# Design review: a nanobody against a Cellulomonas STAS domain-containing protein

The target is a STAS domain-containing protein from Cellulomonas.

Target sequence: MPRPRTPAPRPDQHLPAAPTTWSSSAGSVILRPGDRPRLEAAGEVDAALVDPAVIAAVAAASPLGADVDLSRVTFLDARGLRLVLTALDGPGDGGRVLGVVPPAVRTVADAVEVPLTTAAAPAER

Starting nanobody, numbered sequentially along its chain: EVQLVESGGGLVQTGDSLRLSCAASGSSVSGSSMAWFRQAPGKQRELVARVLYDGWTNYADFAKVRFTISRDTAKQTVYLQMSSLRPEDTAVYYCAVFQNNPRYWGQGTQVTVSS

Modelled complex:
């Protein structure tokens, strides 16, 4: 008697996308996919970490903007600020700055008059 | 509070060039990103190009070769130079200014490219 065949997976099943990570010896950036993508930055976010290809990849992966968590950033230069702004900018609701903006980030943003104000942080789950 | 006024749209033929302008008034936008988006009938709004506070630029793949974004901070104006226009570039083009909170949009300018 032939055994019943197991149904093939439906072709419309979607696999979750994996986070993308960029790192240097002193800092990191992680882009987490989802309905609201999230860029998490830590340590020194500067030209050693952020080259133009990183900025382009974040723009491509977050076409509607991404939320940005800067709370663990210890240093930011102009290249790092370009990454943050690229992640935040989008056509819909766009991205929000989550949590606390550290002094290293605030100092740079204020010096160039870029408005970075925190939205209410969403609850972590 | 920022008001944005786009201009320079119109009806052109395939291969033509067109320059869009967007003037910001009200508050200063010197610290803000400025961008062009477009929306074709029945499609979602899509990024064309953006320029950051420091002049750094980023383009959608379809725009990298044929379009150039620039800004004049003193005039609070952003431009989109469009070259080698094609029928698929037909859309309403929107200017945007991004200040984390809030965001500002223009009313749009129609670009129509006939074959």
């Amino acid at each position: 008697m032939p055994r019943p065949r197991t149904p093939a997976p439906r072709p419309d099943q979607h696999l979750p996308a994996a986070p993308t990570t960029w790192s240097s010896s002193a800092g990191s950036v992680i882009l987490r996919p989802g309905d609201r993508p999230r860029l998490e930055a830590a340590g020194e976010v500067d030209a050693a970490l952020v080259d133009p290809a990183v900025i382009a990849a974040v723009a491509a992966a977050s076409p509607l903007g991404a939320d940005v968590d800067l709370s663990r950033v210890t240093f930011l230069d102009a290249r790092g600020l370009r990454l943050v702004l690229t992640a935040l900018d989008g056509p819909g609701d766009g991205g929000r700055v989550l949590g606390v903006v550290p002094p290293a980030v605030r100092t740079v943003a204020d010096a160039v008059e870029v408005p970075l104000t925190t939205a209410a942080a969403p609850a972590e789950r | 509070e920022v008001q944005l006024v786009e201009s320079g749209g119109g009806l052109v033929q395939t291969g033509d060039s067109l320059r869009l302008s967007c003037a910001a008034s009200g508050s200063s936008v010197s610290g803000s990103s400025m961008a062009w988006f477009r929306q074709a009938p029945g499609k979602q709004r899509e990024l064309v190009a953006r320029v950051l506070y420091d002049g750094w630029t980023n383009y959608a793949d379809f725009a990298k070769v044929r379009f150039t974004i620039s800004r004049d901070t003193a005039k609070q104006t952003v431009y989109l130079q469009m070259s080698s226009l094609r029928p698929e570039d037909t859309a309403v083009y929107y200017c945007a200014v991004f200040q984390n909170n809030p965001r500002y949009w223009g009313q749009g300018t129609q670009v129509t490219v006939s074959s």

All structures here, and all verdicts on whether a mutation strengthens, weakens or preserves binding, are computed rather than measured.

## The target's helical face and Asp89

Y53F: predicted binding holds steady versus the starting design. In the binder's CDR2, either ring lies against target Leu81, Leu85, Val112 and Val114, so the hydroxyl appears dispensable on this hydrophobic patch. Binder Arg50 loses its hydrogen bond to the target's Thr86 backbone, and binder Leu52 leaves target Leu85. The starting design remains the baseline.

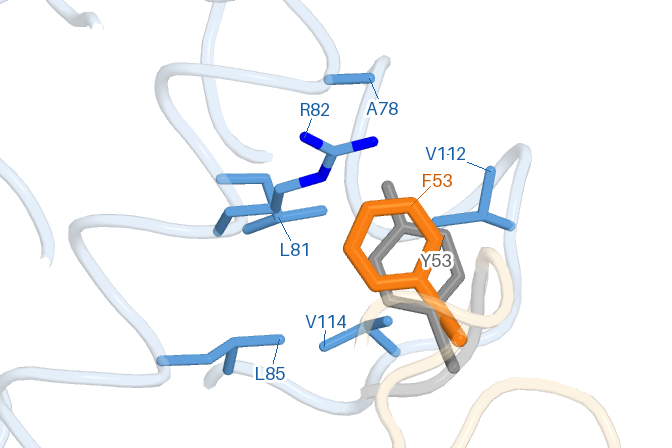
Y53F beside target Leu81, Leu85, Val112 and Val114, with the old side chain gray, the new one orange and target residues blue. Here and below, any dashes link polar atoms that lie close in one sampled model; a bond that most other predictions lack is treated as absent in the text.

Binding-wise, the R50Y candidate is predicted to be severely impaired. Binder Arg50 donates a hydrogen bond to the backbone of target Thr86, whereas the tyrosine version cannot be placed reliably. A rigid, neutral ring may fit poorly where a flexible cation sits near target Asp89.

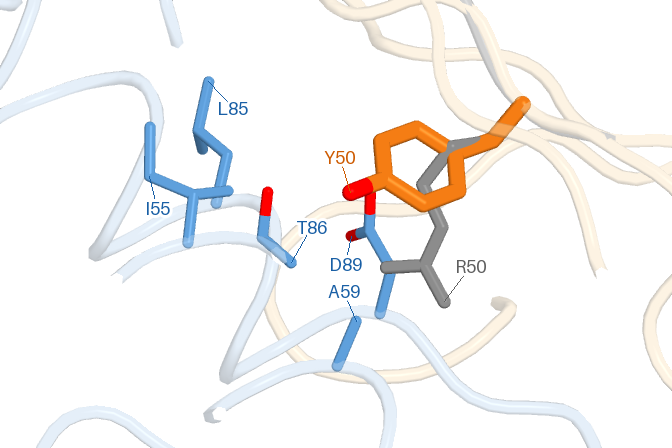
R50Y laid onto the earlier design's pose, near target Thr86 and Asp89.

With F98P, modelled binding to the target drops. Proline keeps this CDR3 position against target Asp89, but binder Gln99 moves from target Pro115 to Leu85, and binder Asn100 loses its hydrogen bond to the target's Thr117 backbone. Proline's constrained backbone probably redirects the loop.

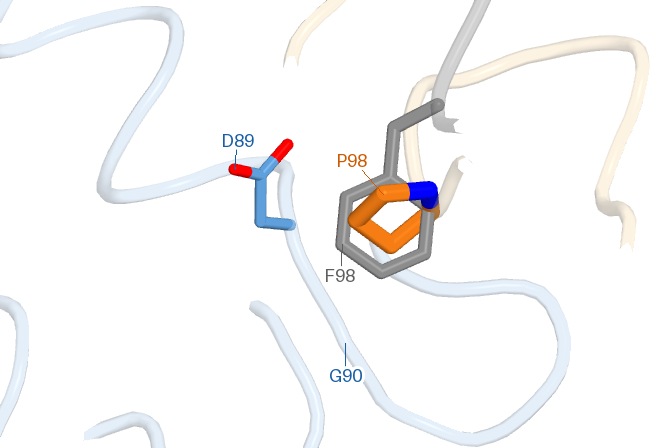
F98P beside target Asp89 and Gly90.

## The hydrophobic patch and its rim

Provided S30R and Y53F are both present, the binder's hold is expected to tighten. In CDR1, Ser30 only grazes target Glu113, while arginine reaches far enough to rest against it and form a salt bridge. Binder Phe53 adds target Ala78 to its contacts, and the losses seen with Y53F alone recur. Since that mutation was neutral by itself, the new charge pair likely supplies the gain. Both mutations enter the baseline.

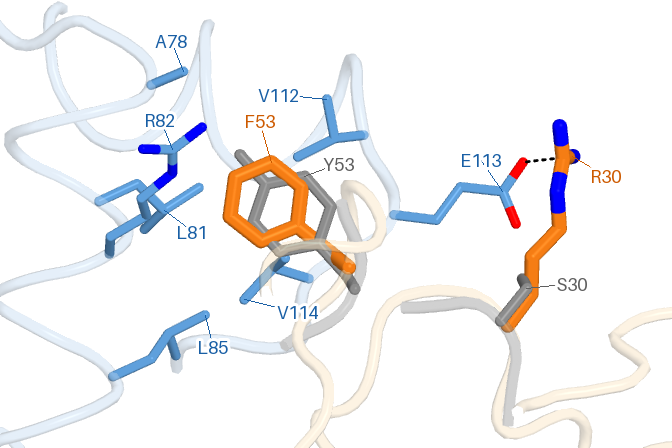
S30R and Y53F with target Glu113, Ala78, Leu81, Leu85, Val112 and Val114.

Predicted affinity following F53I turns out much lower. Binder Phe53 spans the target patch from Ala78 to Val114, but isoleucine yields no dependable binding mode. Hydrophobicity alone seems insufficient without the ring's reach and flat face.

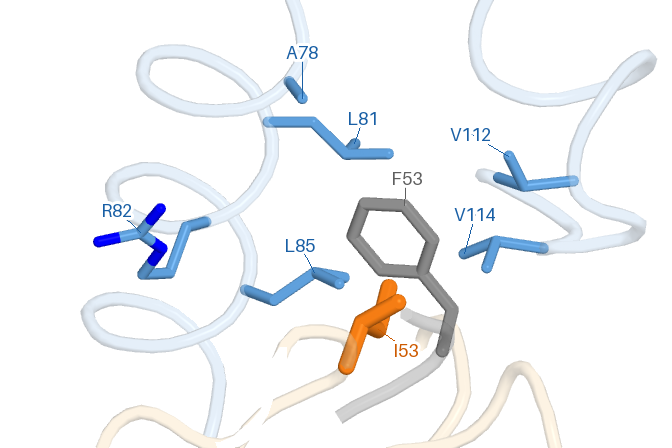
F53I among target Ala78, Leu81, Leu85, Val112 and Val114.

For this binder, L52F with F53N greatly hinders predicted binding. In the baseline, binder Leu52 leans on target Arg82 and Phe53 covers the patch; the candidate has no trustworthy placement. A polar amide on a nonpolar surface is a plausible cause, as is crowding at position 52, and the two cannot be separated.

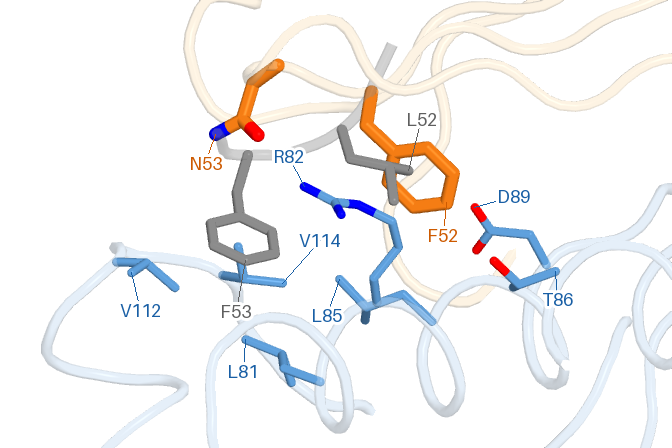
L52F and F53N near target Arg82, Leu85 and Val114.

F53S with R103L: computed binding deteriorates sharply versus the baseline. No convincing complex emerges. The mutations remove both the binder's ring on the patch and the arginine that hydrogen bonds to the backbone of target Leu88 and Gly90. Either loss could be responsible.

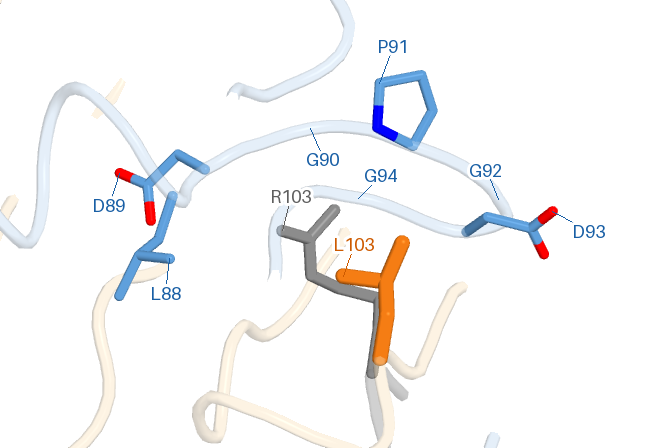
R103L beside the target loop from Leu88 to Gly94.

## CDR3 and the CDR2 flank

In binding terms, the F98L candidate is predicted to be improved. Leucine meets target Asp89 as phenylalanine did, but other contacts shift. Binder Gln99 gains a hydrogen bond to target Asp89 and contact with Leu85, and binder Arg50 regains the target's Thr86 backbone. Binder Arg30 gives up its packing against target Glu113, and binder Asn100 its bond to target Thr117. The smaller side chain may let CDR3 settle differently. F98L is carried forward.

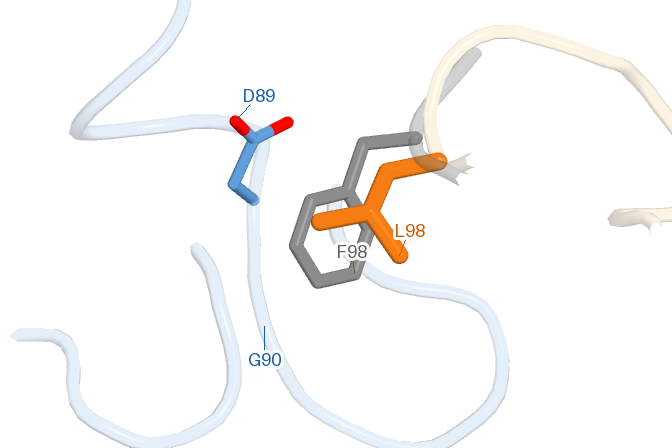
F98L next to target Asp89 and Gly90.

With N58D, binding to the target rises, according to the model. Both residues merely brush target Ala59, so the local contacts do not explain the gain. Farther away, binder Asn100 settles against target Thr117 and the binder's Asn101 backbone hydrogen bonds to it, while binder Gln99 releases target Leu85 and Asp89. N58D joins the baseline.

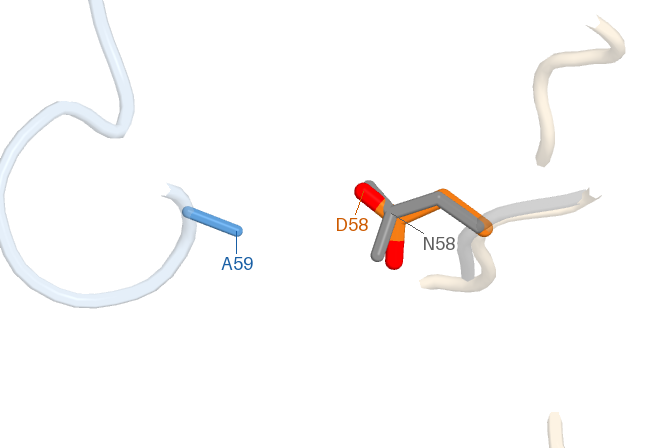
N58D near target Ala59.

When F53Y and Q99G are present together, the binder's grip is expected to loosen. Binder Tyr53 keeps the patch except for target Ala78. Binder Gly99 trades packing against target Pro115 for a backbone hydrogen bond to Thr117, which binder Asn100 and Asn101 both leave. The earlier neutral ring swap points toward glycine's flexibility as the cause, though neither mutation is isolated on this baseline.

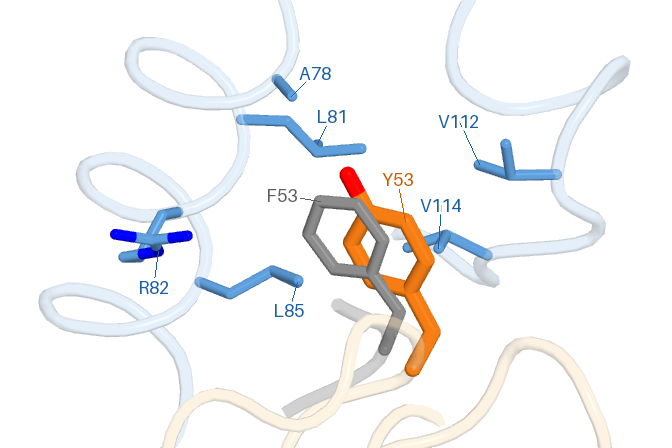
F53Y with target Ala78, Leu81, Leu85, Val112 and Val114.

Computed affinity after R50K and N100D comes out far lower. In the baseline, binder Arg50 lies against target Thr86 and Asp89, and binder Asn100 against target Thr117; the candidate finds no reliable pose. Lysine lacks arginine's broad hydrogen-bonding head, and aspartate lacks asparagine's side-chain donor, so either could contribute.

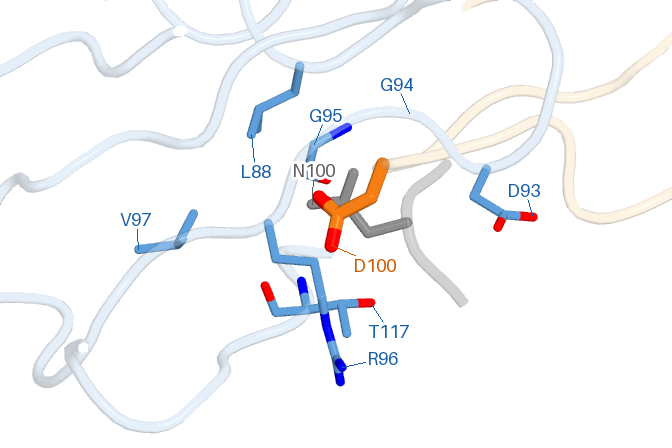
N100D laid onto the earlier design's pose, near target Gly95, Arg96 and Thr117.

On this baseline, L98F hinders predicted binding. The restored ring still touches target Asp89, but binder Asn100 and Asn101 lose their contacts with target Thr117. This again suggests that position 98 acts through the rest of CDR3. Leucine stays in the baseline.

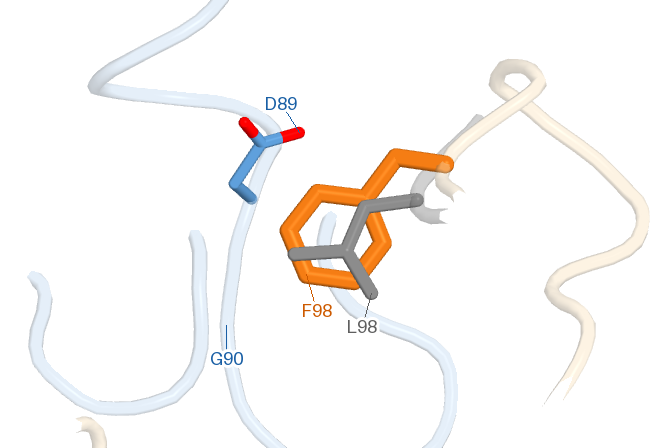
L98F beside target Asp89 and Gly90.

## The target's glycine-rich loop and its surroundings

R103K: predicted binding deteriorates versus the baseline. Binder Arg103 hydrogen bonds to the backbone of target Gly90 and Gly92 and rests against Asp93, whereas lysine only skims this loop. In this setting, the shorter side chain apparently fails to bring its amine to the backbone carbonyls.

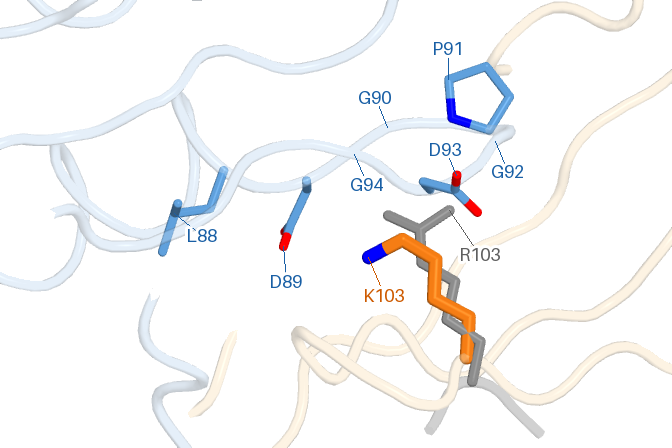
R103K alongside target Gly90, Gly92, Asp93 and Gly94.

As for binding, the candidate carrying S33Y and D58W is predicted to be badly impaired. In the baseline, binder Ser33 lightly touches target Leu85 and Asp89, and binder Asp58 hardly reaches target Ala59. With large aromatics at both positions, no credible arrangement is found. Crowding at either is possible, since light contact need not mean spare room.

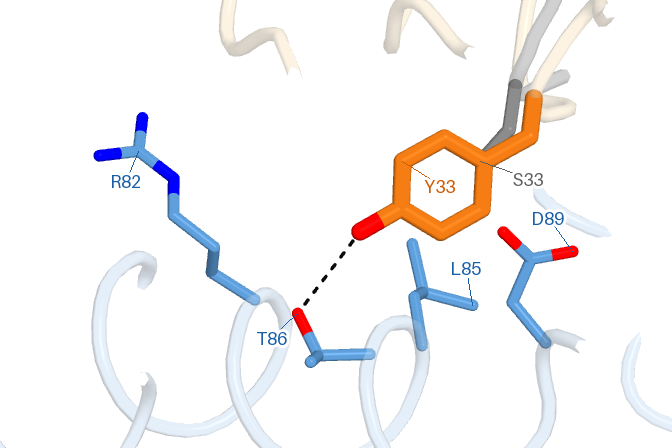
S33Y near target Arg82, Leu85, Thr86 and Asp89.

With L98F and R103K together, modelled binding rises, although each alone lowered it. Binder Phe98 now touches target Gly90 as well as Asp89. Binder Lys103 also lies against target Gly90 and hydrogen bonds to the backbone of Gly90, Gly92 and Gly94. Target Thr117 loses the packing from binder Asn100 and the bond from Asn101. The ring may position the target loop so that its carbonyls can gather around the lysine's amine. This pair enters the baseline.

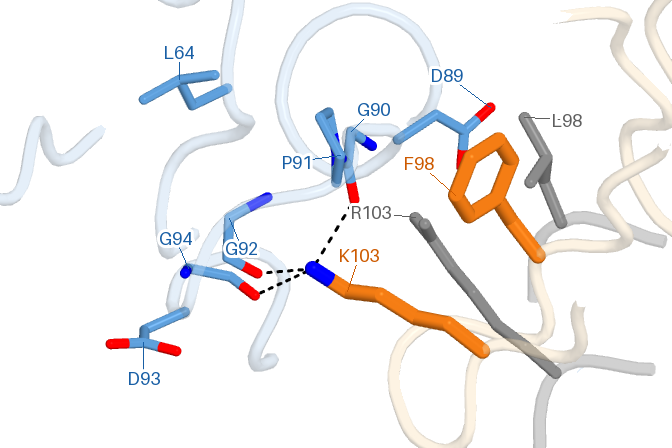
L98F and R103K with the target loop from Asp89 to Gly94.

## Binder positions 52 and 100

Once L52G is present, the binder's hold is expected to loosen greatly. Binder Leu52 sits against target Arg82 and Leu85, while glycine makes no lasting contact. Binder Phe53 also slips off target Val112 and Val114, and binder Lys103 swaps its bond to target Gly90 for one to Asp93. New contacts from binder Ser28 to target Glu113 and binder Asp54 to target Arg82 do not compensate. Leucine probably braces the neighboring ring.

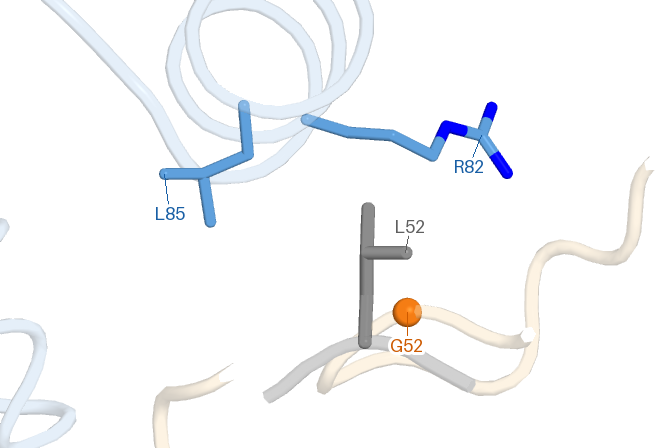
L52G beside target Arg82 and Leu85.

Predicted affinity following N100R turns out much lower. In this baseline, binder Asn100 hydrogen bonds to the backbone of target Thr117; arginine instead lies against target Pro115. Binder Lys103 loses its bond to target Gly94, although binder Phe37 gains contact with target Gly90. The long side chain seems ill suited to a close approach to the backbone.

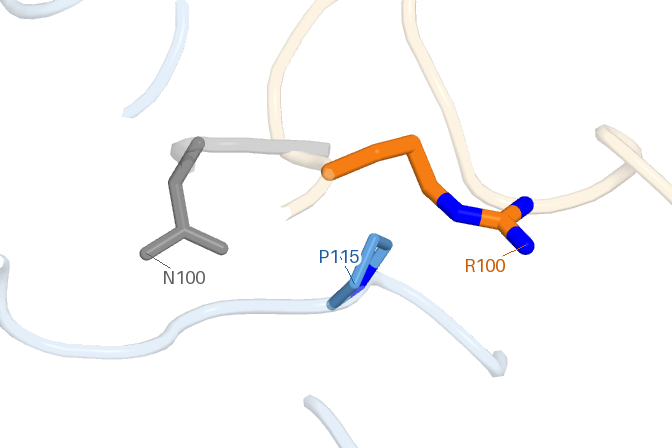
N100R near target Pro115, with the old binder laid onto the new pose.

## The interface as a whole

The best design is the baseline reached with L98F and R103K. It differs from the start by S30R, Y53F, N58D and R103K, is predicted to bind far better, and has a confidently modelled interface.

Final sequence: EVQLVESGGGLVQTGDSLRLSCAASGSSVRGSSMAWFRQAPGKQRELVARVLFDGWTDYADFAKVRFTISRDTAKQTVYLQMSSLRPEDTAVYYCAVFQNNPKYWGQGTQVTVSS

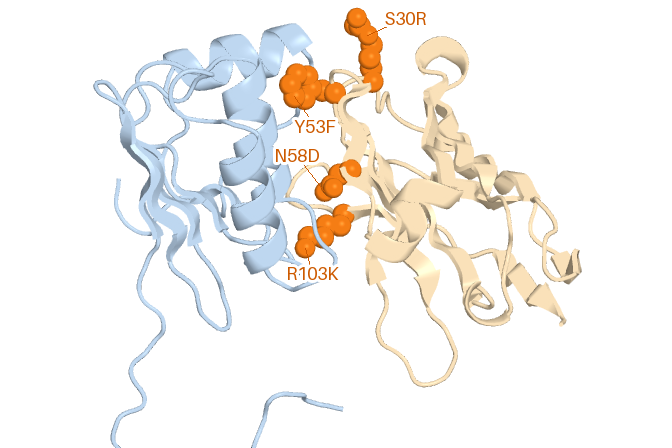
The whole final complex, with the target pale blue, the binder pale orange and side chains that differ from the start as orange spheres.

The predictions favor an aromatic ring at binder position 53, over target Leu81, Leu85, Val112 and Val114, with leucine beside it at 52. Around this patch they favor complementary charges: binder Arg30 against target Glu113, and binder Asp54 against target Arg82. Binder Trp56 meets target Ile55 and Arg82, and framework Phe37 and Trp105 meet target Pro91, though these aromatics, like Asp54, were never varied. Aspartate is preferred at binder position 58 for unclear reasons.

Along the target's loops, the predictions favor hydrogen-bond donors: binder Ser33 and Arg50 at target Asp89, binder Asn100 and Asn101 at the backbone of target Thr117 and Gly95, and a cation at binder position 103 facing the glycine-rich loop. Positions 98 and 103 are best chosen together, with leucine suiting arginine and phenylalanine with lysine faring best.

They disfavor isoleucine at 53, glycine at 52, proline at 98, tyrosine at 50 and arginine at 100. Small polar residues at 53, glycine at 99 and bulky rings at 33 or 58 are also suspect, although each was tested only alongside another mutation.